A protein surface rich in leucines and aromatic rings, with a few polar and charged groups among them, poses a double problem: a partner must cover the greasy side chains without leaving the polar ones buried and unpaired. The target here, a bacterial DUF2892 domain-containing protein, offered such a site, mostly on helices. All structures were computed, and every effect on binding was judged from a prediction of the interface rather than measured.

Target sequence: MSSIQQNSTHHDQADRVRRSTAQPVNQEIDRQTDENIRHFSGMGRSAILQRIDALDREWDVERVLEVNASSLAPSGLLLGLTANRKWFLLPGVVLPFLLQHGLQGWCPPLAILRRLGIRTRGEIDQEKYALLSALEQAPLNTHH

Starting binder, an 84-residue helical miniprotein: NEEEIEELRKDFEEIEEFFEDWFYGIVAYVLKENGYKIKSTSSSSFREEALELLSEEDKEQIKKWYEIPIEIFEIIYLIIKKKL

A model of the two together, with the target as the first chain:
Amino acid sequence: MSSIQQNSTHHDQADRVRRSTAQPVNQEIDRQTDENIRHFSGMGRSAILQRIDALDREWDVERVLEVNASSLAPSGLLLGLTANRKWFLLPGVVLPFLLQHGLQGWCPPLAILRRLGIRTRGEIDQEKYALLSALEQAPLNTHH
Amino acid sequence: NEEEIEELRKDFEEIEEFFEDWFYGIVAYVLKENGYKIKSTSSSSFREEALELLSEEDKEQIKKWYEIPIEIFEIIYLIIKKKL
């Protein structure tokens, strides 16, 4: 085991999205994550496995931004080439949003996404790994 | 030139409306996929609910972003208005 594993909270602090998200928003996301861990850990093996599967399929904030940018930018280019050049403004705004997010972990749409509770992949994985740990302790010792 | 300014305003409003409908439509879909229950069935009513979640600090940060150097915006605008 390396010091990197013991610094899991430092990984969260190194997360550019978390660093650029308002602190009360991160705290509420973390509180809900802790409550989810406690809730599902107490429900038994089958519930834990189902929750982990749901976490693997959960949309992270990074994916939402990528899907929006990759769908809006080409649509704006196509409309600008075929219907009206004004539509070139669409990739002209959306791609700088994506660029800023890649560099700094923030862009204007991110504020809404975080307030809606959409988590980073790292935040989702924090819950998943805690539940995996609980699963290792629970399966053979839950006969009662 | 006043006709041109009014036409530009309408163009920005149309593009903004397209962006917001698309964005909030995807976000509503994502929330449902993530297991959230959404009361709104239209993107415009969902957008209003989502916007009420923003703090004054969020709004100020977003506002600052749109005050990013006017030069970038002018370059994009010139490309759009130039007959290239």

The first design put asparagine in place of Val27, in the binder's first helix, and predicted affinity was lower. Valine had rested against the target's Leu113, whereas asparagine only grazed it, and binder Leu31 lost target Ile118. A polar amide probably suited this greasy patch poorly. The starting sequence remained the baseline.

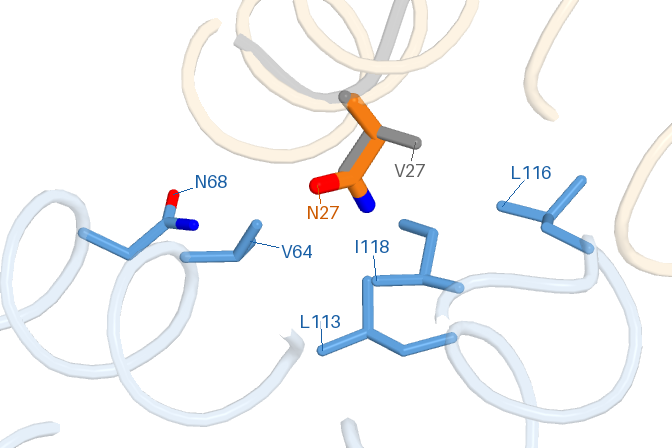
Asparagine (orange) in place of Val27 (gray), with target Val64, Asn68, Leu113, Leu116 and Ile118 in blue. Only one of the repeated predictions is pictured each time, with dashes for its possible hydrogen bonds; the text counts only contacts that most of the models share.

The next design combined valine in place of Ile15, leucine in place of Ile26, glutamate in place of Asp58 and methionine in place of Ile72. Predicted affinity was higher. Val15 kept isoleucine's partners, and Leu26 reached target Val67 as well as Asn68. Binder Glu58 held the salt bridge to target Arg115 but left Ala111, while Met72 made no lasting contact. Binder Ser55 lost its hydrogen bond to that arginine. No single swap could be credited, and all four entered the baseline.

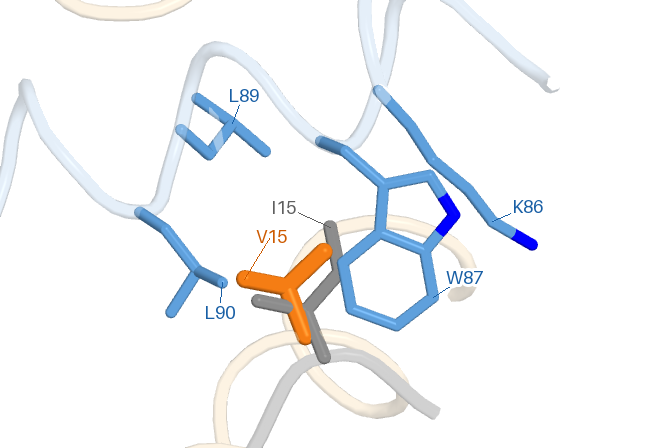
Valine in place of Ile15, with target Lys86, Trp87, Leu89 and Leu90.

Tryptophan in place of Gln61, in the third helix, lowered predicted affinity. Either side chain lay against target Trp106, but binder Phe19, Leu53 and Ile62 lost their respective contacts with target Phe97, Arg115 and Pro108. The larger ring may have disturbed the fit elsewhere.

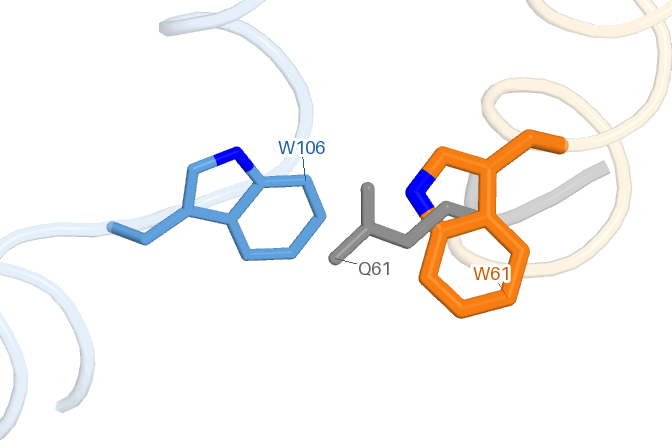
Tryptophan in place of Gln61, beside target Trp106.

With tryptophan in place of Asn34, late in the first helix, predicted affinity was much lower. Asparagine had touched target Glu58 and Trp59 and hydrogen-bonded to the backbone of the latter. Tryptophan kept only the glutamate contact, and binder Tyr29 also parted from Trp59. Bulk apparently could not replace a well-placed amide.

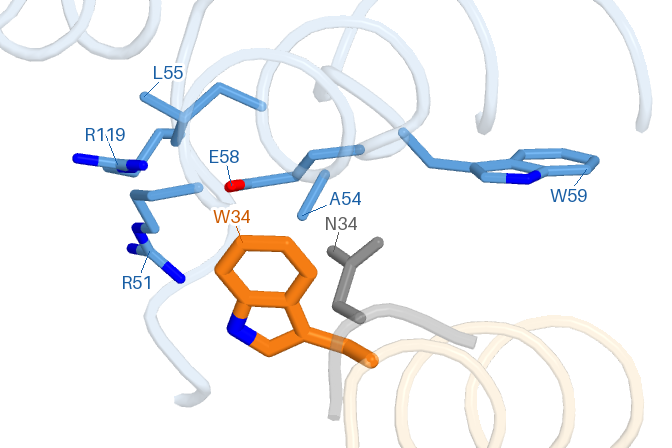
Tryptophan in place of Asn34, with target residues including Glu58 and Trp59.

Aspartate in place of Val15 gave far lower predicted affinity. This first-helix valine had nestled among target Lys86, Trp87, Leu89 and Leu90, and the variant could not be placed reliably on the target. The likely cost was stripping water from a carboxylate in largely nonpolar surroundings.

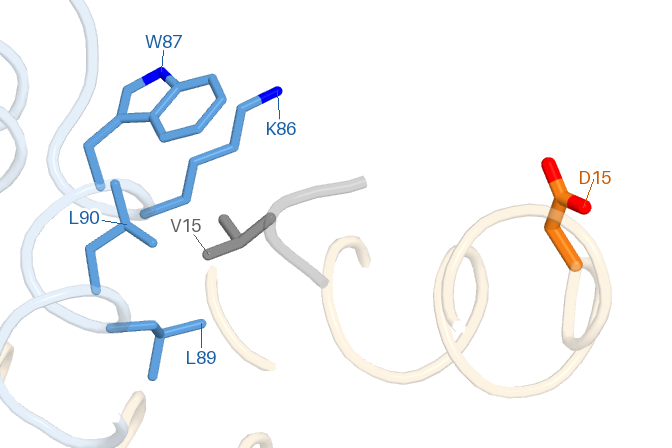
Aspartate in place of Val15, overlaid on the earlier pose, with target Lys86, Trp87, Leu89 and Leu90.

Tyrosine in place of the binder's Glu58, in the third helix, lowered predicted affinity. The ring lay against target Arg115, but the salt bridge was gone, as were contacts from binder Phe46 and Leu54 to target Leu116 and Ala111. The arginine seemed better served by an opposite charge.

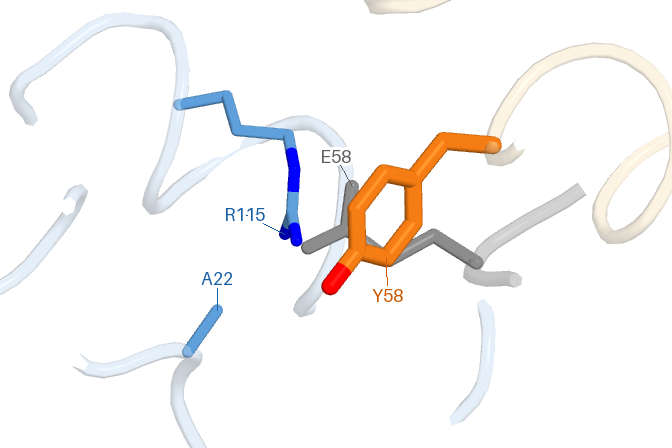
Tyrosine in place of binder Glu58, with target Ala22 and Arg115.

Another design carried tyrosine in place of Leu26, isoleucine in place of Leu31, methionine in place of Trp65 and aspartate in place of Tyr77. Its predicted affinity was lower. Tyr26 gained a hydrogen bond to the backbone of target Val64, and Asp77 a salt bridge to target Arg85. However, Ile31 missed target Leu116, and Met65 gave up target Pro96, Trp106 and the hydrogen bond to Gln100. The losses presumably outweighed the new polar pairings.

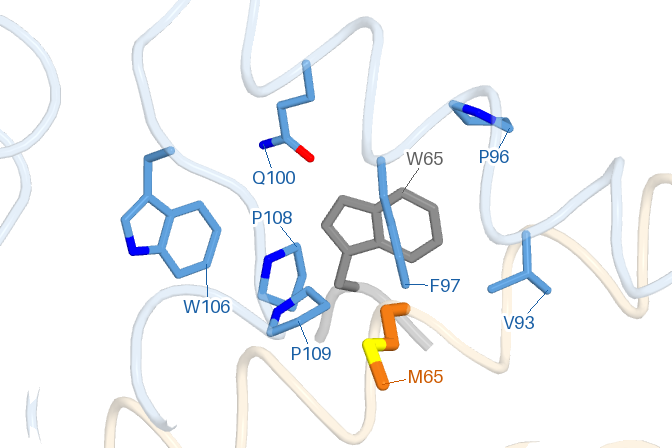
Methionine in place of Trp65, with target residues including Pro96, Phe97, Gln100 and Trp106.

Aspartate in place of Leu31, tryptophan in place of Phe73, leucine in place of Tyr77 and glutamine in place of Lys81 together lowered predicted affinity. Trp73 settled against target Leu89 and Gly92, while the other new side chains found no steady partner. Losing Leu31's nonpolar contact with target Leu116 and Ile118 was a plausible cause, though it was not tested alone.

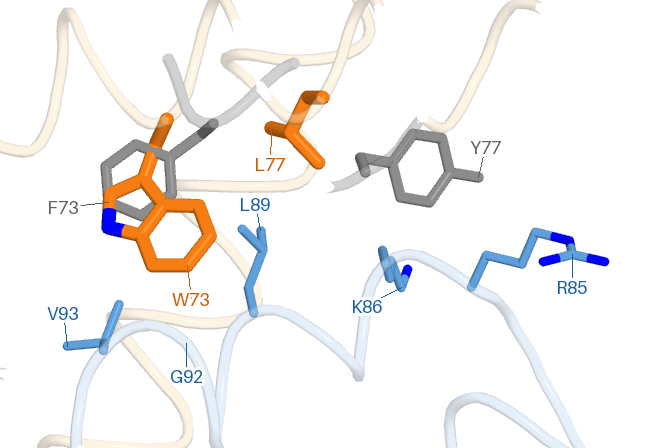
Tryptophan in place of Phe73 and leucine in place of Tyr77, with target Arg85, Lys86, Leu89, Gly92 and Val93.

The first helix then received tyrosine in place of Asp11, isoleucine in place of Phe12, leucine in place of Phe18 and glutamate in place of Phe19. Predicted affinity fell steeply, and no dependable binding arrangement emerged. The phenylalanines had covered target Leu72, Trp87, Leu89, Leu90, Val94 and Phe97. Removing their rings while adding a charge probably broke up this hydrophobic face.

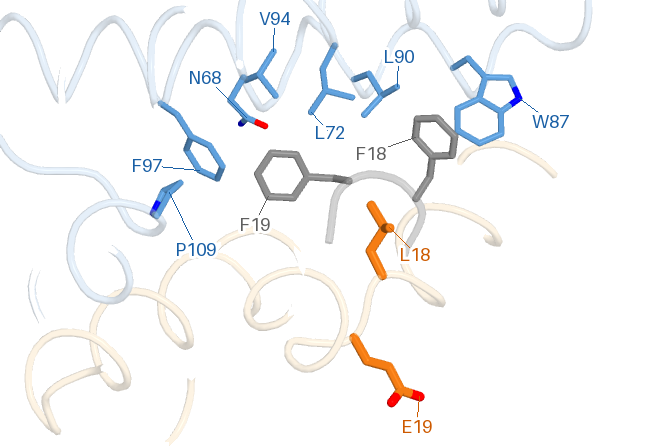
Glutamate in place of Phe19 and leucine in place of Phe18, overlaid on the earlier pose, with target residues including Leu72, Trp87 and Phe97.

With alanine in place of Pro69, in the third helix, predicted affinity was higher. Neither residue made steady contact with the target, so the effect appeared indirect. Proline lacks the backbone hydrogen that helical bonding uses, and alanine may have let the helix settle differently. Binder Leu8 now reached target Leu89, and binder Phe12 and Trp65 reached target Val93, although Trp65 left target Trp106. This design became the baseline.

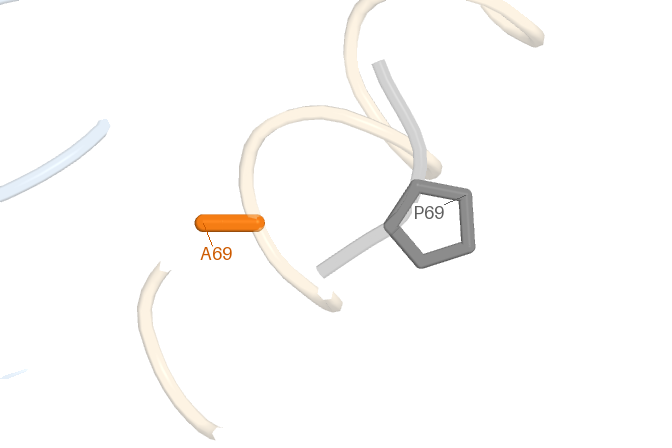
Alanine in place of Pro69, with the old binder overlaid on the new pose.

Methionine in place of Phe73, a helical turn further on, lowered predicted affinity. In the new baseline the ring lay across target Leu89, Gly92 and Val93. Methionine held none of them, and binder Trp65 also lost Val93. A flat ring may fit the shallow surface at a glycine better than a flexible chain does.

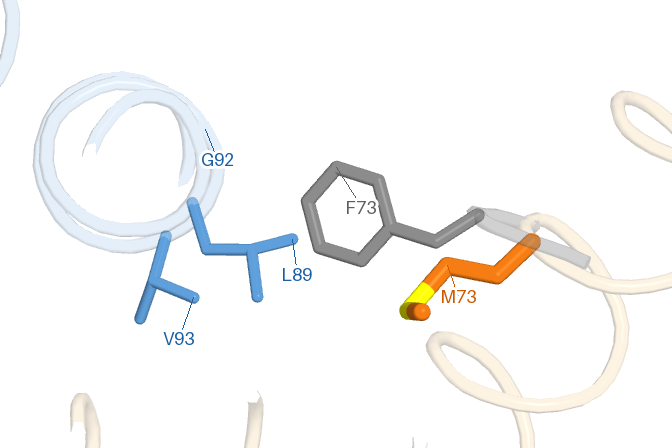
Methionine in place of Phe73, with target Leu89, Gly92 and Val93.

Tryptophan in place of Gln61 recurred on this baseline, and predicted affinity was much lower. Target Trp106 was again its only partner, while binder Ile62 lost that residue and the recently gained contacts of binder Leu8 and Phe12 disappeared. As before, bulk here seemed to unsettle packing some distance away.

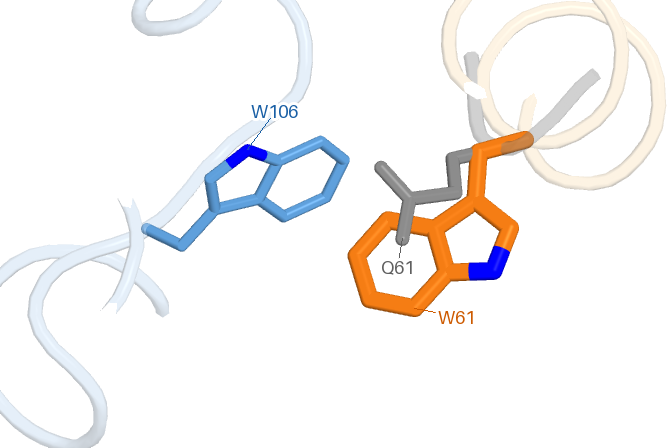
Tryptophan in place of Gln61, with target Trp106.

A further design joined leucine in place of Phe19, phenylalanine in place of both Val30 and Gln61, and tryptophan in place of Tyr66. Predicted affinity dropped sharply. Leu19 touched target Leu72 and Leu90 but no longer Val94 or Phe97, and Trp66 traded target Phe97 for Val93. Phe30 lost target Val64, while Phe61 stayed on target Trp106. Reduced cover of Phe97 may have mattered, but the effects could not be separated.

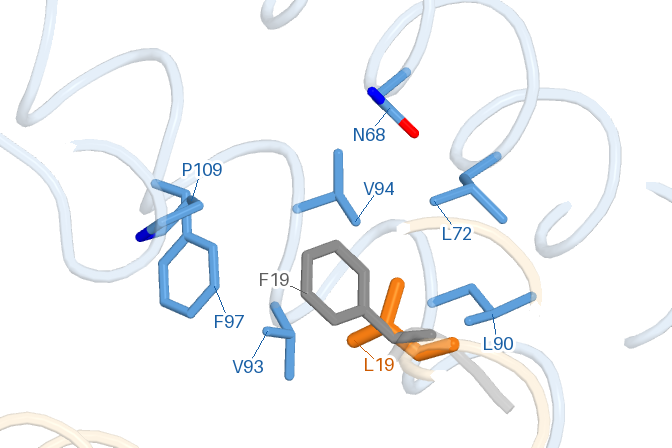
Leucine in place of Phe19, with target residues including Leu72, Leu90, Val94 and Phe97.

Histidine in place of Trp22, tryptophan in place of Tyr24, aspartate in place of Glu33 and phenylalanine in place of Trp65 gave far lower predicted affinity. His22 preserved the hydrogen bond to target Ser71 with less packing, Trp24 stayed on target Ile112, and Asp33 gained a hydrogen bond to target Trp59. Phe65 lost target Val93, Pro96 and the bond to Gln100. The smaller rings at 22 and 65 may both have contributed.

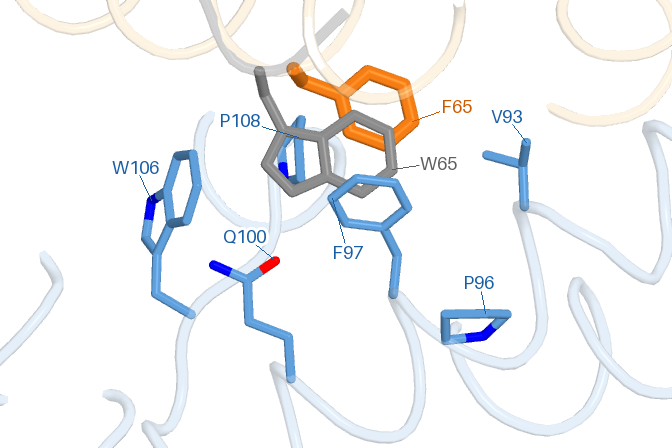
Phenylalanine in place of Trp65, with target residues including Val93, Pro96 and Gln100.

On its own, phenylalanine in place of Trp65 lowered predicted affinity. It touched target Phe97, Gln100 and Pro108, but missed Val93 and Pro96 and had no ring nitrogen to donate a hydrogen bond. Methionine had also lacked that bond, suggesting that both the reach and the donor of tryptophan counted. The milder decline implied that the preceding design's other swaps had added a cost.

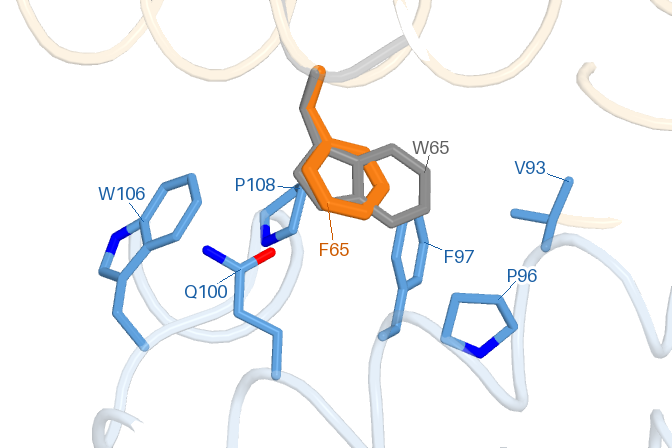
Phenylalanine in place of Trp65, with target residues including Phe97, Gln100 and Pro108.

With tyrosine in place of Phe12, proline in place of Leu31, glutamine in place of Leu51 and asparagine in place of Leu53, predicted affinity was much lower. The modelled complex was too uncertain to assign contacts. Binder Leu31 and Leu53 had both covered target Leu116, whereas Leu51 had only brushed target Ile112. Proline could have distorted the first helix while the amides made the second less hydrophobic.

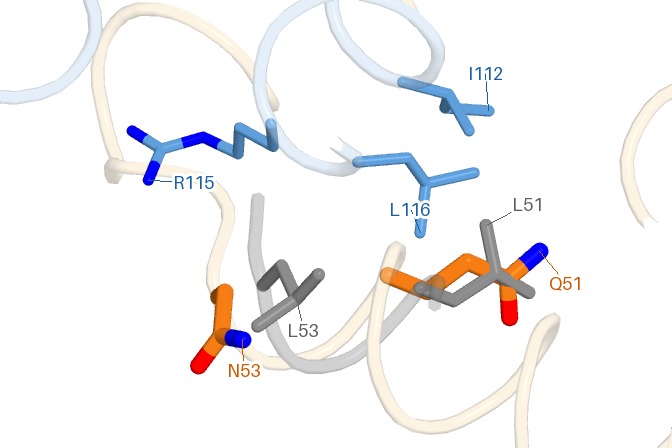
Asparagine in place of Leu53 and glutamine in place of Leu51, with target Ile112, Arg115 and Leu116.

The best design overall carried Val15, Leu26, Glu58, Ala69 and Met72. Its interface was confidently modelled, and its predicted affinity was far higher than that of the start.

Final sequence: NEEEIEELRKDFEEVEEFFEDWFYGLVAYVLKENGYKIKSTSSSSFREEALELLSEEEKEQIKKWYEIAIEMFEIIYLIIKKKL

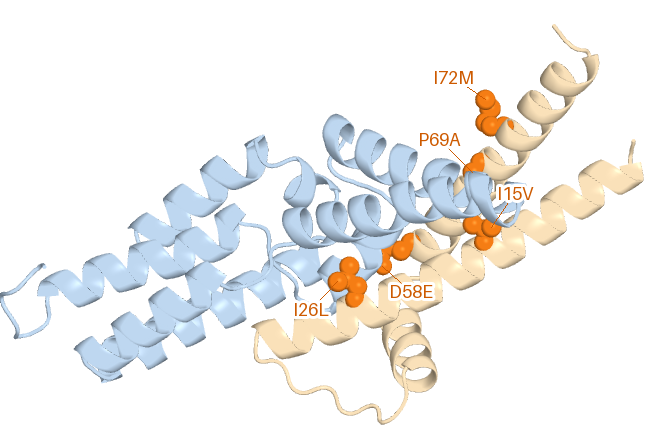
The whole final complex, with the target pale blue, the binder pale orange and the changed side chains as orange spheres.

For this target, the predictions favored a long nonpolar face on the binder's first helix: a branched aliphatic residue at 15, aromatic rings at 12, 18, 19 and 22, and aliphatic residues at 27 and 31 against target Leu113, Leu116 and Ile118. Of these, only 15 and 27 were varied alone. On the third helix they favored tryptophan at 65, phenylalanine at 73 and helix-forming alanine at 69. The preferred polar groups had definite partners, with Asn34 bonding to the backbone of target Trp59 and an acid at 58 pairing with target Arg115. The predictions argued against polar or charged groups in the nonpolar face, proline within helices, bulky rings at 34 or 61, and smaller substitutes for the interface aromatics.